The target was a DUF2867 domain-containing protein from Alphaproteobacteria.

Target sequence: MRPMLVEVAPDVRHLLHDADFADAFAFVVDDPTLDAITAAERAIANPPSWVSSLMALRDLIVTPLGLRTRFDPALTQTVRVGAFPVLSKSPERVVLGFDDKHLDFRVAIDVAAVDEQRRRATVTTLVRTHNWLGRTYLTLIMPFHQRVVPGMMMQIERKVA

Starting minibinder sequence: MSKREQAIALFRWLLARAKNEKIKATIYDLIRILEEDDSLSDDEIEDILEFAKDVVKMYKAAN

A model of the two together, with the target as the first chain:
């Protein structure tokens, strides 16, 4: 099953007040024990090779903007999932993100039961831009975001024999 | 043309116009993945194709 765009839930929206951009992708996974912590780890840890190439290309394209594409050691000393700091963590919801001079962002991974056998995973992205560089960054990464997020979410369904 | 062939054609169009050597190398890697990775699903190929279309559109808007 492929992740699909869904409406951003009202309770998730307050994770980033006055966000300029918000979207959500969701799909149902046949894994009765999936929680948000496992979902976040699976989605981010081992992306498919084409997703990795897209992320590398994104980083190269945004470099001329003078935005930081490398993590400050002080900022990267916090608890992280992949490249992003963990802001909060529970079996129902993991929130990743950080605030920057150019933009703030949040990614929420929510997992809820659909029935005894299936769980719904929802990945919500919220961005608030502060200046024209933040807005330019958001515009440039949009084609990447629209493919990278669903591509990483497909890893959540991965089963190990 | 198949969706895989369409995506390759768009990345070759971008490759011909790229100036940065690291960007060229990454575009080439995407072409090689499309040519050689038989495990790509139809949905993955469609996602890559739509990405390539969006980037071509963005390039044309900037130039």
């Amino acid at each position: 099953m492929r992740p699909m765009l869904v409406e951003v839930a009202p309770d998730v929206r307050h994770l980033l007040h006055d966000a300029d951009f918000a979207d959500a992708f969701a799909f149902v996974v046949d894994d009765p024990t999936l929680d948000a912590i496992t979902a976040a780890e699976r989605a981010i840890a081992n992306p498919p090779s084409w997703v990795s190439s897209l992320m590398a290309l994104r980083d190269l394209i945004v470099t001329p903007l003078g935005l930081r594409t490398r993590f400050d050691p002080a900022l990267t000393q916090t608890v992280r999932v992949g490249a992003f700091p963990v802001l909060s963590k529970s079996p129902e919801r993991v929130v990743l993100g950080f605030d920057d001079k150019h933009l703030d962002f949040r990614v929420a991974i929510d997992v809820a039961a659909v029935d005894e056998q299936r769980r719904r995973a929802t990945v919500t992205t919220l961005v608030r831009t502060h200046n024209w560089l933040g807005r330019t960054y958001l515009t440039l990464i949009m084609p990447f975001h629209q493919r990278v997020v669903p591509g990483m979410m497909m890893q959540i369904e991965r089963k190990v024999a | 043309m198949s969706k895989r062939e369409q995506a390759i054609a768009l990345f070759r169009w971008l490759l011909a116009r790229a100036k940065n050597e690291k960007i060229k190398a990454t575009i080439y890697d995407l072409i090689r993945i499309l040519e050689e990775d038989d495990s790509l699903s139809d949905d993955e190929i469609e996602d890559i194709l739509e990405f390539a279309k969006d980037v071509v559109k963005m390039y044309k808007a900037a130039n």

All structures and outcomes described here were predicted by computation, and none was measured in an experiment.

The first mutant, E50R, ranked far lower than the starting design. E50, on the binder's third helix, had rested against target R147, and the arginine that replaced it brought a positive charge close to that positive side chain. Repulsion was the likely cause, and the starting design was kept.

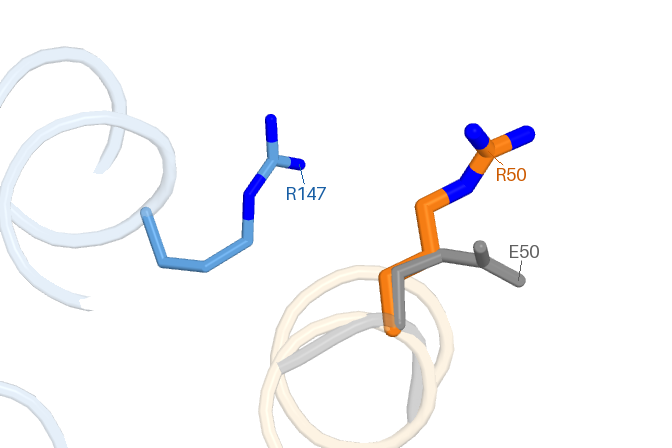
Binder mutation E50R beside target R147, with the old side chain in gray, the new one in orange and the target in blue. Throughout, dashed lines are the polar contacts of just the one model drawn; the discussion ignores those that don't recur across predictions.

L30F was computed to be strongly unfavorable relative to the starting design. The leucine, on the binder's second helix, had lain against target W50, S53 and L54. With phenylalanine there, the binder could not be placed reliably on the target. The ring may have been too bulky for the site, although there were no dependable new contacts to confirm this.

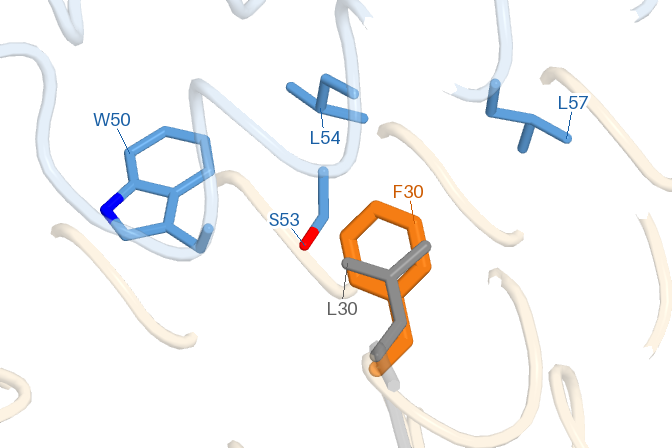
L30F with target W50, S53, L54 and L57.

With D47W, on the third helix, predicted affinity increased greatly. The aspartate had formed salt bridges with target R2 and R147 and touched W50. Tryptophan gave up the bridges but stayed against W50 and R147, and it also reached target P3, P150, G151 and M154. Meanwhile, binder D43 took up a salt bridge with target R2. Covering this largely nonpolar patch with a broad ring probably outweighed the lost charge pairing. The mutant became the best design so far, and W47 was carried forward.

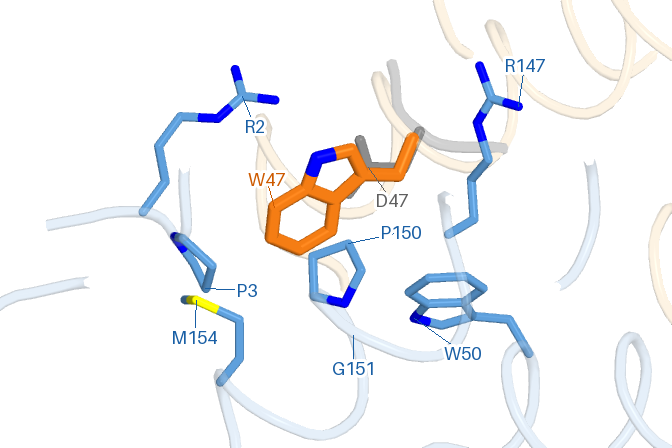
D47W among target R2, P3, W50, R147, P150, G151 and M154.

I48V, made on the D47W design, sharply decreased predicted affinity. Binder I48 had leaned on target W50 from the third helix, and the valine mutant yielded no trustworthy model of the complex. Valine is only a methylene group smaller than isoleucine, so the result suggested that packing against the target tryptophan needed the full length of the side chain.

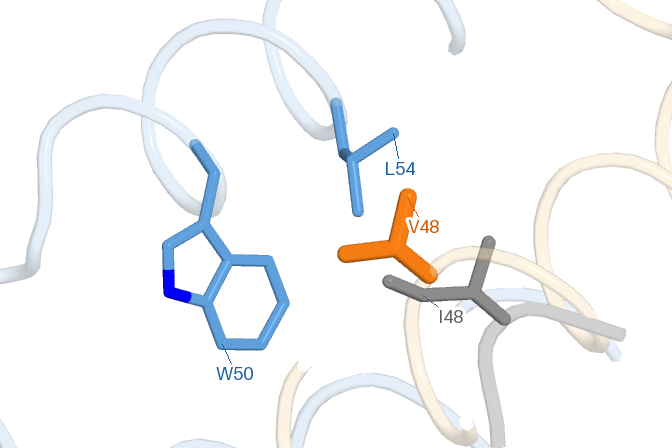
I48V near target W50 and L54.

The D43E mutant ranked far below the best design so far. D43, early in the third helix, had both touched target R2 and paired with its charge. Glutamate preserved the negative charge on a longer side chain, yet the binder's position became uncertain. Charge alone was evidently insufficient, and the shorter reach of aspartate may have mattered.

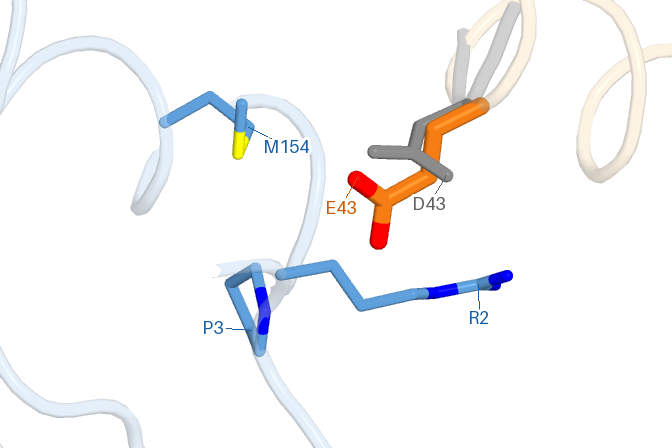
D43E, superimposed on the earlier design's pose, with target R2, P3 and M154.

Predicted affinity decreased steeply with F51K. The phenylalanine had projected from the third helix toward target L54, L57, P143, F144 and R147, a mostly hydrophobic group. No reliable bound arrangement emerged for the lysine mutant. A lysine in the same place would presumably have been partly shielded from water and close to the positive charge of target R147, both of which are costly.

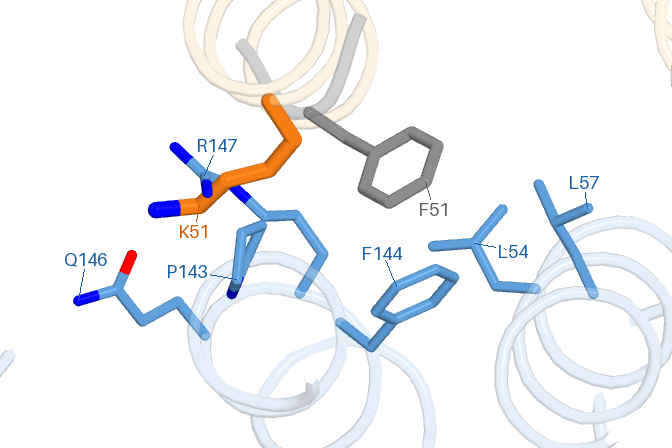
F51K, overlaid on the earlier design's pose, with target L54, L57, P143, F144 and R147.

I23K, on the second helix, was computed to be highly unfavorable. Isoleucine had made nonpolar contact with target L57 and L60, whereas the mutant could not be positioned with confidence. Those leucines offered nothing to compensate a charge, which suggested that this part of the interface needed a hydrophobic partner.

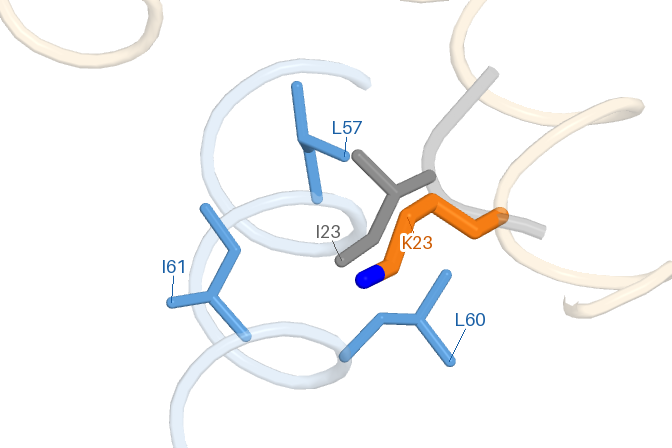
I23K alongside target L57, L60 and I61.

The mutation L30I brought a large decrease in predicted affinity. Where leucine had touched target W50, S53 and L54, isoleucine touched only S53. The two side chains have the same size and similar hydrophobicity, but isoleucine branches closer to the backbone. Shape therefore seemed to govern this position, in line with the L30F result.

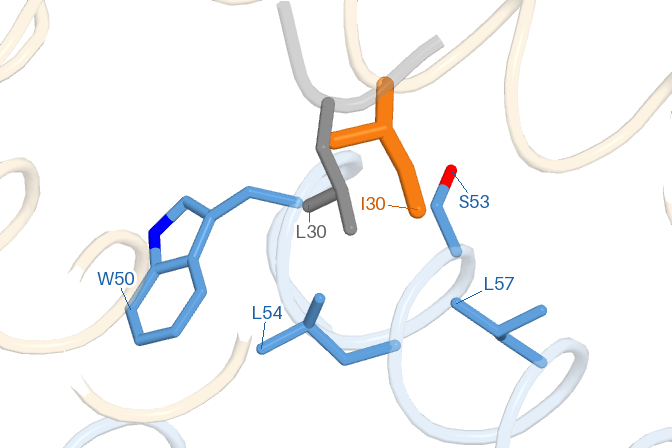
L30I facing target W50, S53, L54 and L57.

W47Q ranked lower than the best design so far. Glutamine stayed against target W50 and R147 and added a hydrogen bond to R147, but it lost the tryptophan's contacts with target P3, P150, G151 and M154. The hydrogen bond apparently did not repay the loss of that surface, and the design carrying D47W alone remained in front.

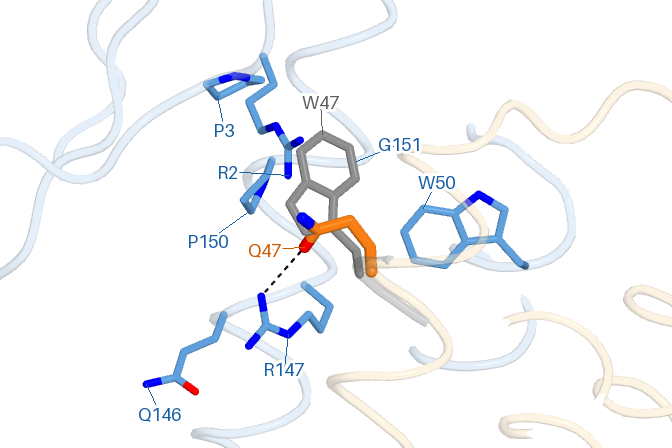
W47Q with target R2, P3, W50, R147, P150 and G151.

F51V was computed to be favorable. Valine kept the contacts with target L54, F144 and R147 while giving up L57 and P143, and the surrounding interface shifted. Binder T26 gained contact with target A56, the binder loop residue L40 with target W50, and binder V55 with target F144. In exchange, binder I23 lost target L57, binder L30 lost target W50, and binder M58 lost target P143. A compact nonpolar residue may have let the helices settle more comfortably on the target. D47W/F51V became the best design so far and the basis for subsequent mutations.

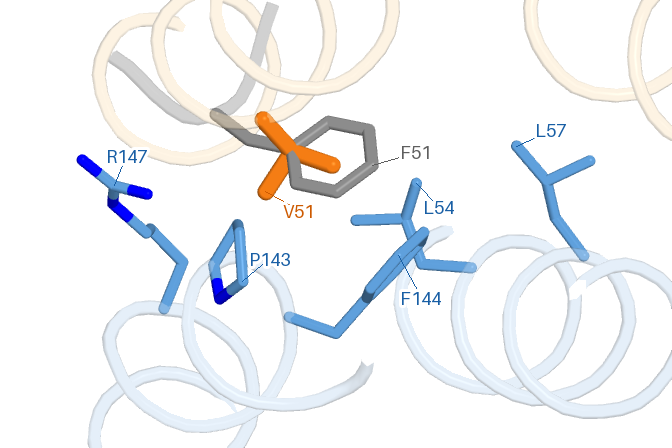
F51V among target L54, L57, P143, F144 and R147.

On that background, L30Y ranked far lower. The leucine had been in contact with target S53 and L54, and the tyrosine mutant had no well-defined placement on the target. Taken with the phenylalanine and isoleucine results, this pointed to a site closely fitted to leucine, with little room for a ring or for different branching.

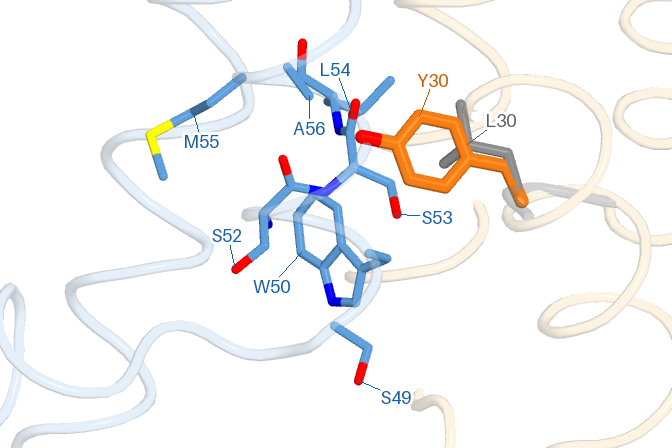
L30Y, superimposed on the earlier design's pose, with the target stretch from S49 to A56.

D54A left predicted affinity essentially unchanged. Binder D54, on the third helix, had touched target P143 and formed a salt bridge with target R147. Alanine kept the proline contact without the bridge, while binder V55 gained target I61 and binder M58 regained target P143. Either the bridge contributed little or the new packing offset its loss. The mutation was not carried forward.

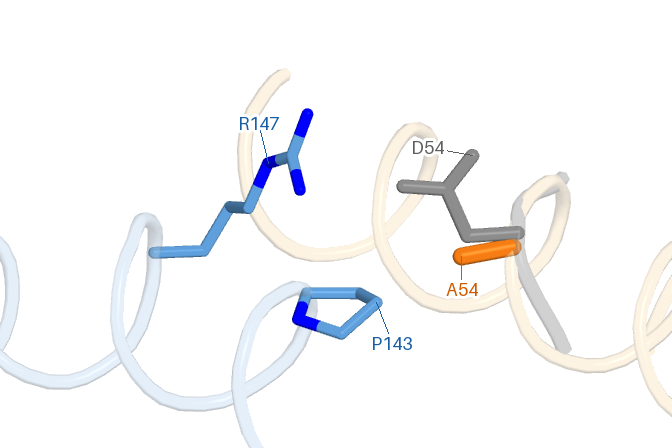
D54A next to target P143 and R147.

At the same binder position, D54L was computed to be very unfavorable. Leucine touched target F144 as well as P143, and binder V55 again reached target I61. The salt bridge to target R147 disappeared, but alanine had lost it without a net penalty, so the contacts did not explain the drop. One possibility was that a bulky nonpolar side chain fitted poorly here.

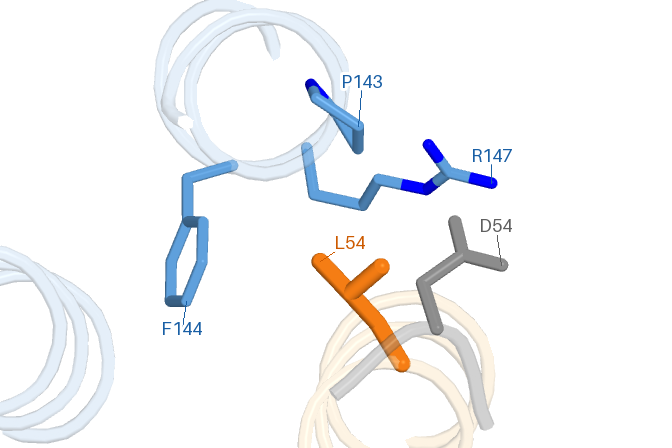
D54L with target P143, F144 and R147.

Predicted affinity decreased with V51M. Methionine retained the valine's contacts with target L54, F144 and R147 and added P143. Binder L30 recovered target W50, while binder V55 lost target F144, so the interface partly reverted to the pattern seen with phenylalanine. This supported the inference that a small hydrophobic residue at binder position 51 allowed a better overall fit, and valine was retained.

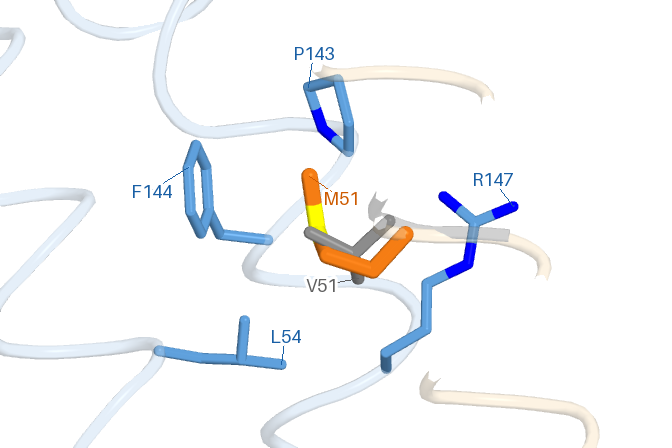
V51M against target L54, P143, F144 and R147.

The F11I mutant, altered in the binder's first helix, ranked far below the best design so far. Phenylalanine had only grazed target L54, and isoleucine made no consistent contact with the target. The wider changes lay elsewhere: binder L14 met target L57 and L60, and binder I23 met target D59, while binder K22 left target L60 and binder T26 left target L57. F11 may thus have acted indirectly, by holding the binder's helices in the arrangement that suited the target.

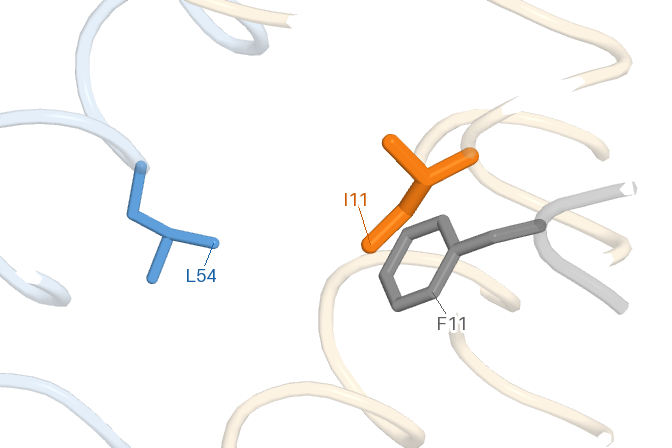
F11I and target L54.

E50Y caused a marked decrease in predicted affinity, ranking far below the best design so far. The glutamate had lain against target R147, and the modelled tyrosine complex was too uncertain to interpret. Both arginine and tyrosine removed a negative charge beside R147 and added bulk, and either change could have been responsible.

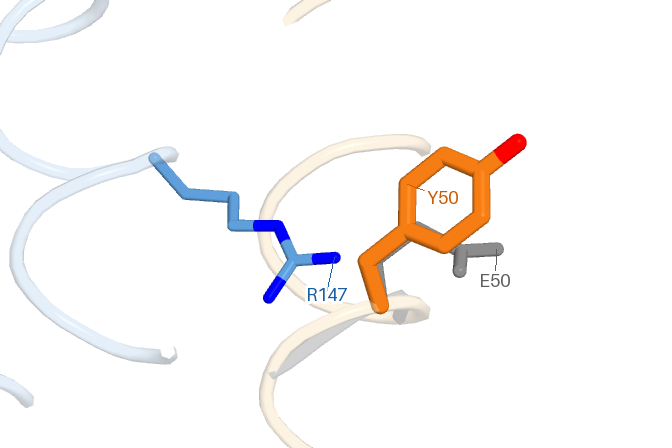
E50Y, laid over the earlier design's pose, beside target R147.

W47Y ranked about level with the best design so far. In that design the tryptophan touched target R2, W50, R147, P150, G151 and M154, and tyrosine reached the same residues, while binder D43 gained contact with target M154. Since aspartate and glutamine had each ranked below tryptophan, a broad aromatic face appeared to be what this patch rewarded. W47 stayed in place.

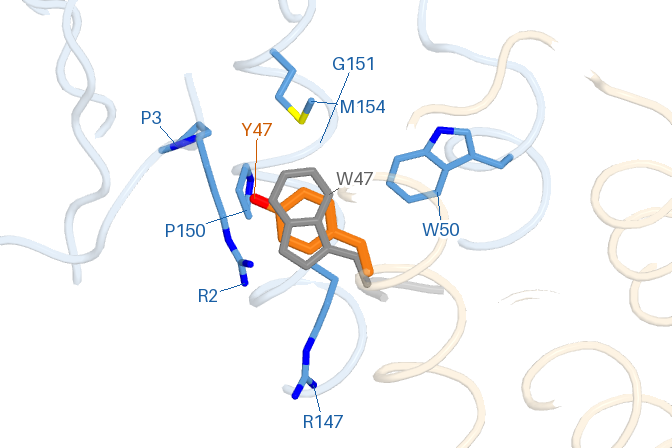
W47Y amid target R2, P3, W50, R147, P150, G151 and M154.

I23M was computed to be roughly neutral and was not adopted. Methionine touched target L60 just as isoleucine had, while binder V55 gained target I61 and binder T26 lost target S53. Set beside the lysine result, this suggested that the position accepted some variation in shape as long as it stayed nonpolar.

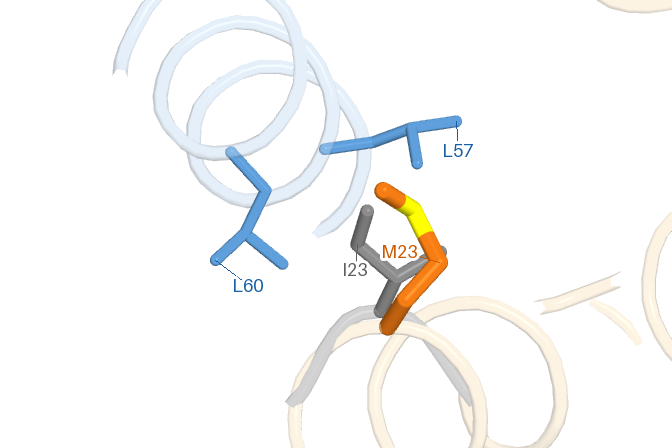
I23M near target L57 and L60.

The best design overall was D47W/F51V, which ranked far higher than the starting design and had a confidently predicted interface.

Final sequence: MSKREQAIALFRWLLARAKNEKIKATIYDLIRILEEDDSLSDDEIEWILEVAKDVVKMYKAAN

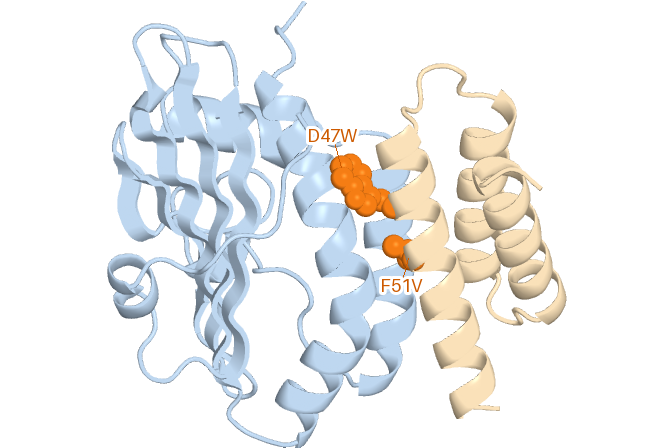
The whole final complex, with the target in pale blue, the binder in pale orange and the side chains changed by D47W/F51V as orange spheres.

Taken together, the predictions favored a binder whose second and third helices laid closely fitted nonpolar side chains over target W50, L54, L57, L60 and F144. Binder position 47 did best with an aromatic ring, tryptophan or tyrosine, spanning target W50, R147, P150, G151 and M154. Position 51 favored compact valine over phenylalanine or methionine. Leucine at binder position 30 and isoleucine at 48 were strongly preferred even to close relatives, whereas 23 accepted isoleucine or methionine. Binder F11 was worth keeping despite its marginal contact with the target.

Around that core, the predictions favored acidic binder residues facing the target's arginines, with aspartate at 43 for R2 and glutamate at 50 for R147, although alanine served about as well as aspartate at binder position 54. They disfavored lysine at binder positions 23 and 51, arginine or tyrosine at 50, aromatic rings at 30 and leucine at 54. Seemingly conservative mutations such as L30I, I48V and D43E also carried large predicted penalties, and a side chain that touched more of the target did not necessarily rank higher.